# Fitting a nanobody to a bacterial translation elongation factor-like protein

This site on a bacterial translation elongation factor-like protein poses a mixed chemical problem. Its strands and loops place an exposed phenylalanine and small hydrophobic groups among lysines, arginines and aspartates, so a binder must cover nonpolar surface without burying unpaired charges.

Target sequence: MMETKIGVIDDFFAKINVVAIKLEGDISVGDTIHIKGHTTDITLAVDSMQVEHQSVQSAKKGDSIGIKINERARKDDIVYKVT

Starting nanobody: QLQLVESGGGLVQAGGSMRLSCAASGFDDDDEAGWHRQAPGKQRELVAKIYDGDTSYDDSVKGRFTISRDNTKNTVYLQMNSLKVEDTAVYYCAAADVEDLTPDNYWGQGTQVTVSS

Folding the sequences together gives this model.
């Protein structure tokens, strides 16, 4: 089991618990991600994600994506993909 | 037409207080609002956010800054107490219309806050 850093949290929107992630690696719907920070330790399967207001099945380094989560995360928390 | 206008910045001594205002027109109660700041040579950073009474703060300002919103005036405030020289920055009001998973931020022009020792 390995965790690979794939991005950093840029923002969190409390209305619907959405994180904005700046990607440094690839991600697909169905991947498991682990968000870690000083006050954050969340693991979830990616059920859906969006790039620029459109649902996508995958995204790559350089993209900014949105994912709904069920707990608060904070700017600069690190996103890992679990393999 | 969506518009954000900050005011209230200026020069203040360390340990002092200052209140920033952000007049927000064209936004509604579904929008998240917040304050960001950018110090010289640094990236813009989130300071505080508010949505429907739910507030959050960067760790560096917790206990010193308070964000609030007056919906009757369409105005967002940032009360800054116990100011430090490190708080010197341009402060930006931000709002986001959160209708999908990739909300856009709208920004004001910024207001300078300078904290002298």
């Amino acid at each position: 089991m390995m965790e690979t850093k794939i991005g950093v949290i840029d923002d969190f929107f409390a209305k619907i618990n959405v994180v904005a992630i700046k990607l440094e690696g690839d991600i697909s719907v169905g991947d498991t991600i682990h968000i870690k920070g000083h006050t954050t330790d969340i693991t979830l399967a990616v059920d859906s994600m969006q790039v620029e207001h459109q649902s996508v099945q995958s995204a790559k380094k350089g993209d900014s994506i949105g994912i709904k989560i069920n707990e608060r995360a904070r700017k600069d928390d690190i996103v890992y993909k679990v393999t | 037409q969506l518009q954000l206008v900050e005011s209230g910045g200026g020069l203040v001594q360390a340990g002092g207080s200052m209140r920033l205002s952000c007049a927000a027109s064209g936004f509604d109660d579904d929008d998240e609002a917040g304050w960001h700041r950018q110090a010289p040579g640094k990236q813009r950073e989130l300071v505080a956010k508010i949505y429907d009474g739910d507030t959050s703060y960067d760790d560096s300002v917790k206990g010193r800054f308070t964000i609030s919103r007056d919906n009757t005036k369409n105005t967002v405030y940032l009360q800054m107490n116990s100011l430090k020289v490190e708080d010197t920055a341009v402060y930006y009001c931000a709002a986001a219309d959160v209708e999908d998973l990739t909300p856009d931020n709208y920004w004001g022009q910024g207001t300078q806050v300078t904290v002298s020792s």

Each variant was made from the best design so far and compared with it. All structures and changes in binding described here were computed, and none was measured.

## Ser56→Asp

Ser56→Asp, in the binder's CDR2, increased predicted affinity. Serine had only grazed target Arg72, whereas aspartate lay against target Arg74, formed a salt bridge with it and hydrogen-bonded to the Lys75 backbone. A carboxylate plausibly suited this basic loop, and the edit was carried forward.

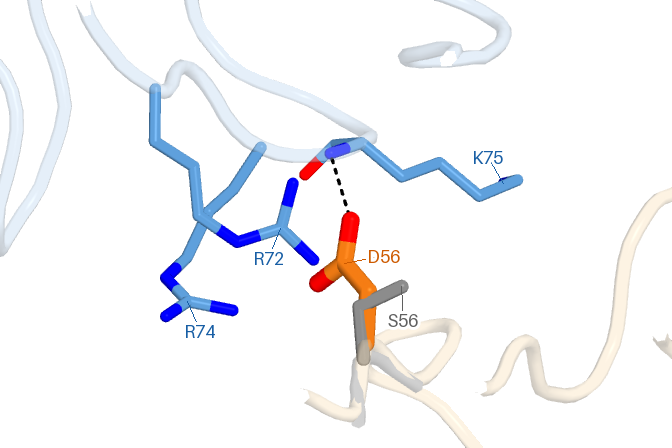
Ser56→Asp, with the old side chain in gray, the new one in orange and target Arg72, Arg74 and Lys75 in blue. The close-ups each come from a single predicted structure, whose polar contacts are dashed; a bond that most other predictions lack is treated as absent in the text.

## Asp28→Ser, Glu32→Asp, Ala33→Ile and Asn105→Phe

Combining Asp28→Ser, Glu32→Asp and Ala33→Ile in CDR1 with Asn105→Phe in CDR3 was predicted to be severely damaging. Of the original residues, only Glu32 had made steady contacts, touching target Phe13 and Lys15 and hydrogen-bonding to the backbone of Ala14 and Lys15. The variant could not be placed reliably, leaving the cause unresolved.

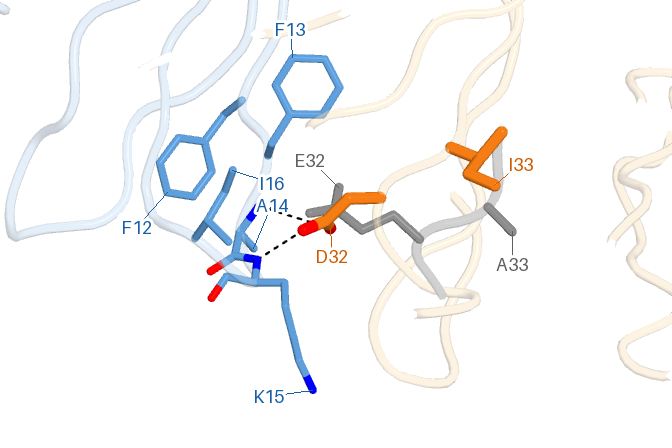
Glu32→Asp and Ala33→Ile beside target Phe13, Ala14 and Lys15.

## Asp31→Gly, Lys49→Glu, Asp56→Gly and Asp104→Glu

Predicted affinity decreased sharply with Asp31→Gly, Lys49→Glu, Asp56→Gly and Asp104→Glu, spread over all three CDRs. No dependable complex emerged. Binder Lys49 had paired with target Asp11, so reversing its charge may have caused repulsion, while glycine at 56 could not bridge to target Arg74. Binder Asp104 had also hydrogen-bonded to target His53, so several explanations remained open.

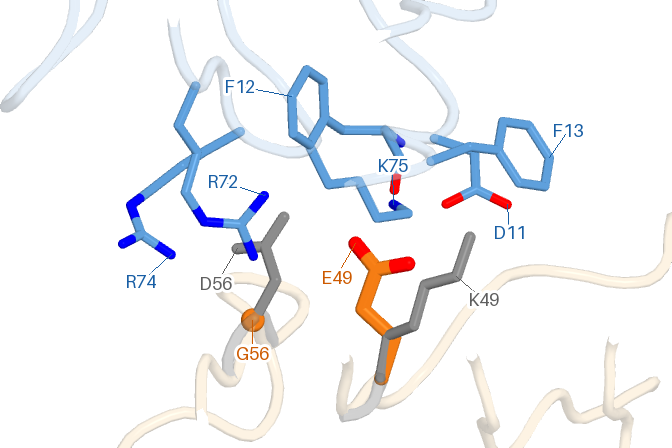
Lys49→Glu and Asp56→Gly with target Asp11, Phe13, Arg74 and Lys75.

## Asp56→Glu

On its own, Asp56→Glu was predicted to be highly damaging. Glutamate paired with target Arg72 but gave up aspartate's contacts with Arg74 and Lys75, and binder Leu46 left target Asp11 and Lys75. Since the charge was unchanged, the extra methylene probably misplaced the carboxylate.

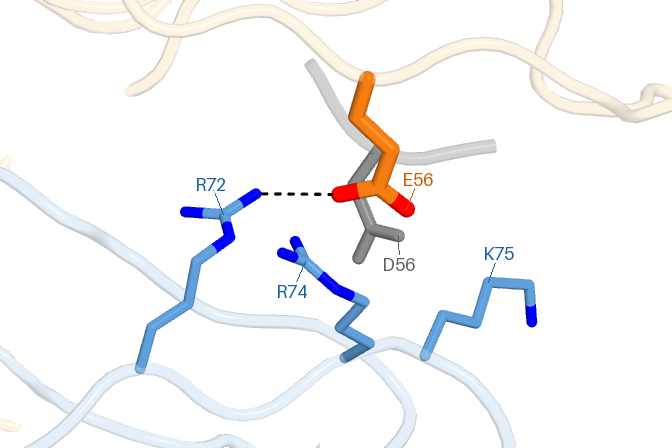
Asp56→Glu near target Arg72, Arg74 and Lys75.

## Ala33→Leu and Asn105→Tyr

Together, Ala33→Leu in CDR1 and Asn105→Tyr in CDR3 were predicted to be advantageous, and both were kept. Neither original residue had engaged the target steadily, nor did Leu33. Tyr105, however, rested on target Phe13 and hydrogen-bonded to Asp11. A ring bearing a hydroxyl can serve both neighbours, although its contribution was not separated from the leucine's.

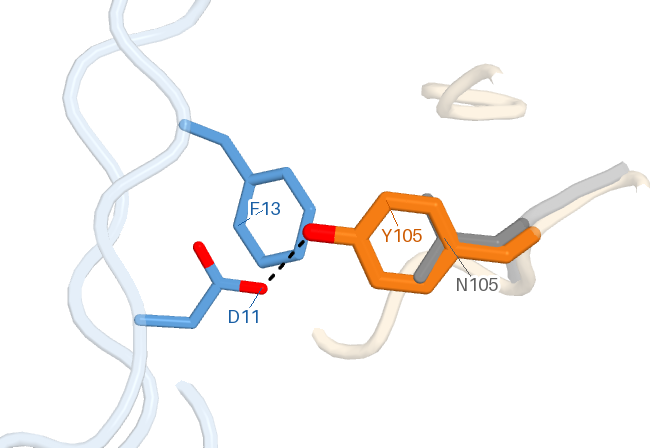
Asn105→Tyr with target Asp11 and Phe13.

## Tyr57→Trp and Tyr105→Leu

Tyr57→Trp in CDR2 with Tyr105→Leu in CDR3 greatly decreased predicted affinity. Tryptophan lost a faint contact with target Lys75. The binder shifted, and its Leu105 settled against target Ala20, Ser64, Ile65 and Gly66 instead of Asp11 and Phe13. Losing the ring and hydroxyl at 105 was a plausible cause, though not an isolated one.

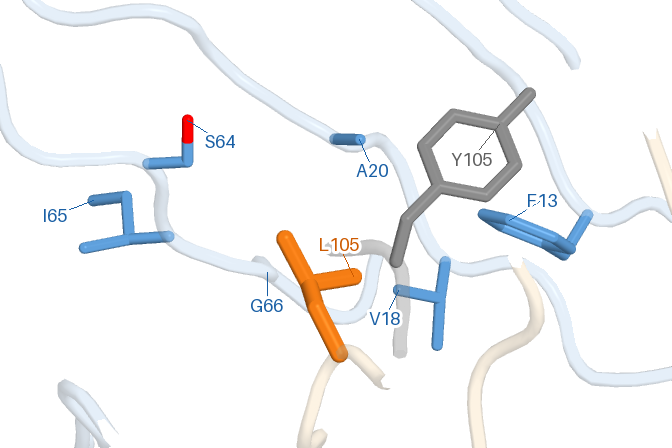
Tyr105→Leu with target Phe13, Ala20, Ser64, Ile65 and Gly66.

## Thr55→Ala

The CDR2 edit Thr55→Ala was predicted to be tolerated, with no clear gain, and was not adopted here. A hydrogen bond to target Arg72 disappeared while one to Arg74 remained. Both involved the binder's backbone, which may explain why the side chain mattered little.

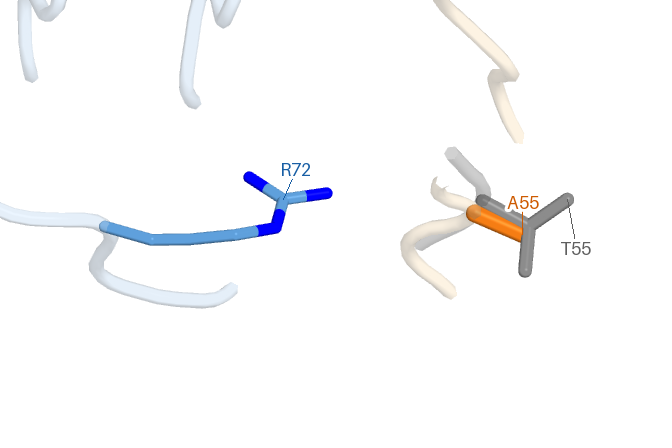
Thr55→Ala beside target Arg72.

## Thr102→Leu and Tyr105→Asp

A large decrease in predicted affinity followed Thr102→Leu and Tyr105→Asp in CDR3. The binding geometry became uncertain. Thr102 had nestled against target Gln50 and Val51 and hydrogen-bonded to His53, and leucine lacks its hydroxyl. Aspartate at 105 removed the ring and may have been repelled by target Asp11.

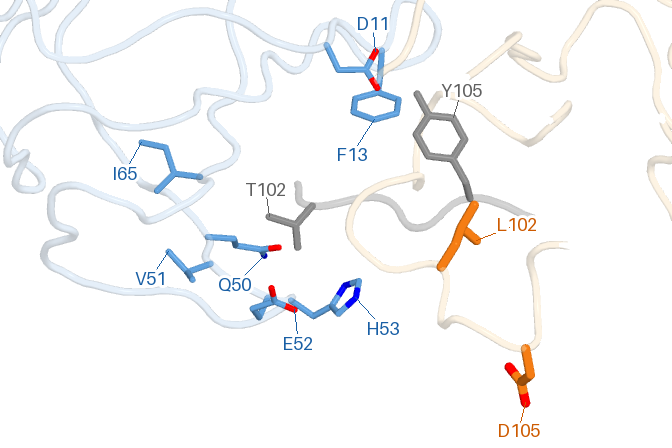
Thr102→Leu and Tyr105→Asp with target Asp11, Phe13, Gln50, Val51 and His53.

## Asp52→Leu and Gly53→Asp

Asp52→Leu and Gly53→Asp in CDR2 left predicted affinity about the same and were not retained. Neither position touched the target steadily before or after, consistent with their tolerance. Binder Asp56 gained a salt bridge to target Arg72 without evident benefit.

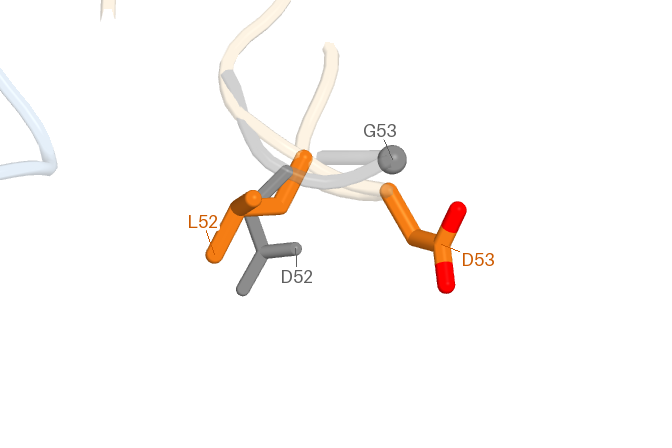
Asp52→Leu and Gly53→Asp, with no target residue near enough to draw.

## Asp54→Gly and Pro103→Ser

Pairing Asp54→Gly in CDR2 with Pro103→Ser in CDR3 was predicted to be very damaging. Asp54 had formed a salt bridge with target Arg72, and Pro103 had leaned on target Phe13. Both edits could also have loosened their loops, but no trustworthy structure was available to check this.

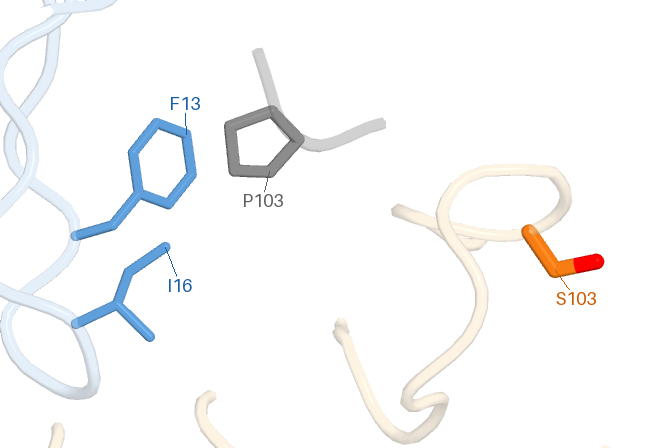
Pro103→Ser near target Phe13 and Ile16.

## Thr55→Ala and Pro103→Ala

With Thr55→Ala and Pro103→Ala, predicted affinity decreased steeply, and the binder's placement was again unclear. Because Thr55→Ala alone had been tolerated, suspicion fell on losing the proline. Its ring probably both covered target Phe13 and held CDR3 in shape.

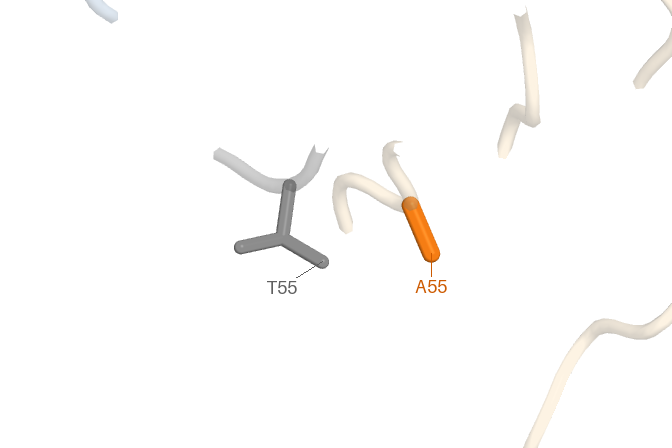
Thr55→Ala, with no target residue within drawing range.

## Glu32→Asp, Asp52→Glu, Thr55→Ala and Val98→Ile

Predicted affinity increased with Glu32→Asp, Asp52→Glu, Thr55→Ala and Val98→Ile, and all four were carried forward. The shorter Asp32 lost hydrogen bonds to the target backbone, Glu52 made no steady contact, and Ala55 kept the backbone bond to target Arg74. In CDR3, Ile98 touched target Lys15 and Ile16, as valine had, but no longer Phe13. These contacts did not explain the gain.

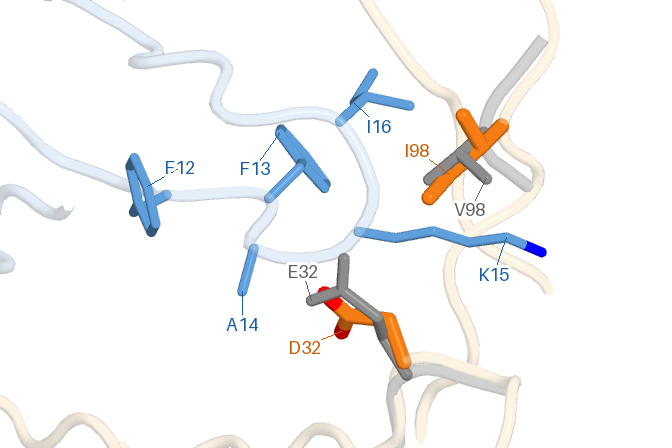
Glu32→Asp and Val98→Ile beside target Phe13, Ala14, Lys15 and Ile16.

## Leu101→Glu

Leu101→Glu in CDR3 was predicted to be strongly damaging. Leucine had covered target Val18, Gln50 and Gly66, with a backbone hydrogen bond to Gln50. Glutamate held none of these, and binder Asp100 and Thr102 each lost hydrogen bonding to target His53, the latter only in part. Stripping water from a carboxylate was probably too costly on this largely nonpolar patch.

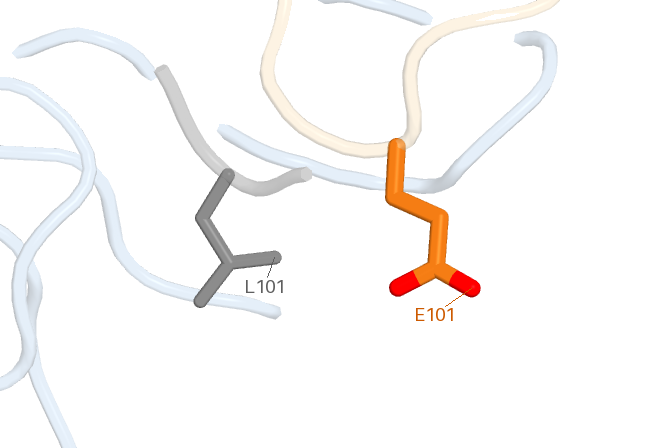
Leu101→Glu, with no target residue close enough to show.

## Leu101→Phe and Thr102→Gly

The double edit Leu101→Phe and Thr102→Gly decreased predicted affinity substantially. Phenylalanine left the leucine's patch and made only a backbone hydrogen bond to target His53, while glycine lost threonine's hydrogen bonds. Binder Ala96 also parted from target Phe13. Added bulk, added flexibility or both may have rearranged CDR3.

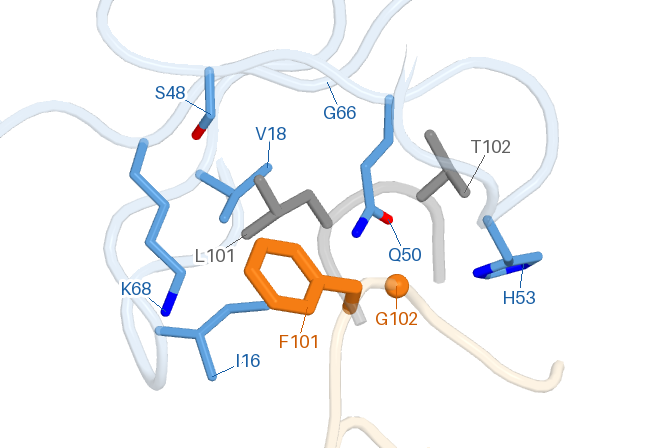
Leu101→Phe and Thr102→Gly with target Ile16, Val18, Gln50, His53 and Gly66.

## Asp56→Glu in the updated design

Tried in this later background, Asp56→Glu decreased predicted affinity. Glutamate kept the hydrogen bond to the target's Lys75 backbone this time, but again exchanged the Arg74 salt bridge for one with Arg72. Binder Asp54 and Ala55 also lost their links to target Arg74, suggesting that the shorter acid positioned CDR2 better.

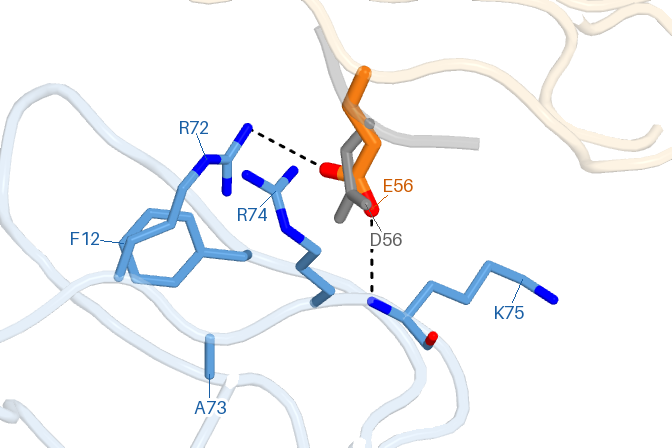
Asp56→Glu with target Arg72, Ala73, Arg74 and Lys75.

## Gly53→Asp, Ile98→Val, Leu101→Phe and Thr102→Gly

As a group, Gly53→Asp, Ile98→Val, Leu101→Phe and Thr102→Gly were predicted to be severely damaging. Asp53 stayed clear of the target, and Val98 regained target Phe13. Phe101 reached only target Gln50, and Gly102 merely brushed target His53. New salt bridges elsewhere did not compensate, and the earlier result for the edits at 101 and 102 made that pair the likely cause.

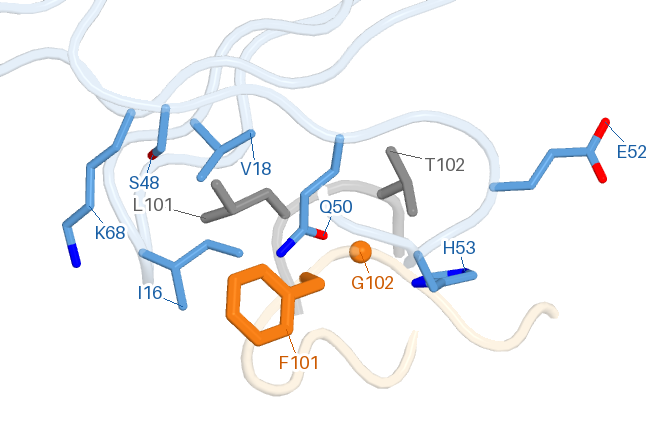
Leu101→Phe and Thr102→Gly near target Val18, Gln50 and His53.

## What this target wants from a binder

The best design overall carried Glu32→Asp, Ala33→Leu, Asp52→Glu, Thr55→Ala, Ser56→Asp, Val98→Ile and Asn105→Tyr, and its predicted affinity was far above that of the start.

Its sequence: QLQLVESGGGLVQAGGSMRLSCAASGFDDDDDLGWHRQAPGKQRELVAKIYEGDADYDDSVKGRFTISRDNTKNTVYLQMNSLKVEDTAVYYCAAADIEDLTPDYYWGQGTQVTVSS

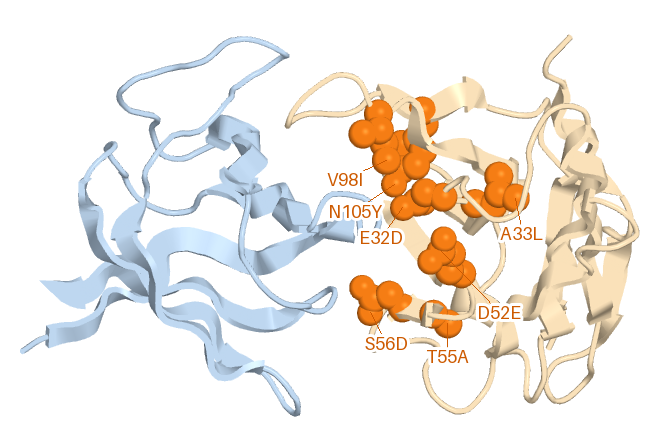
The whole final complex, with the target in pale blue, the binder in pale orange and side chains that differ from the start as orange spheres.

The predictions favored an acidic CDR2 facing the target's Arg72, Arg74 and Lys75, supplied by binder Asp54, Asp56 and Asp58. Length mattered at 56, where aspartate outperformed glutamate in both backgrounds. Binder Lys49 provided the opposite charge for target Asp11.

In CDR3, they favored leucine at 101 over target Val18 and Gly66, and a small hydrogen-bonding threonine at 102 beside target His53. Around target Phe13, they favored proline at 103 and tyrosine at 105, which also reached target Asp11. The evidence for 102, 103 and 105 came from combined edits and was less direct.

Binder positions 52, 53 and 55 accepted the changes tried. The predictions argued against an acid at 101, a longer acid at 56, and combinations that reversed the charge at 49 or removed the hydroxyl at 102 or the rings at 103 and 105.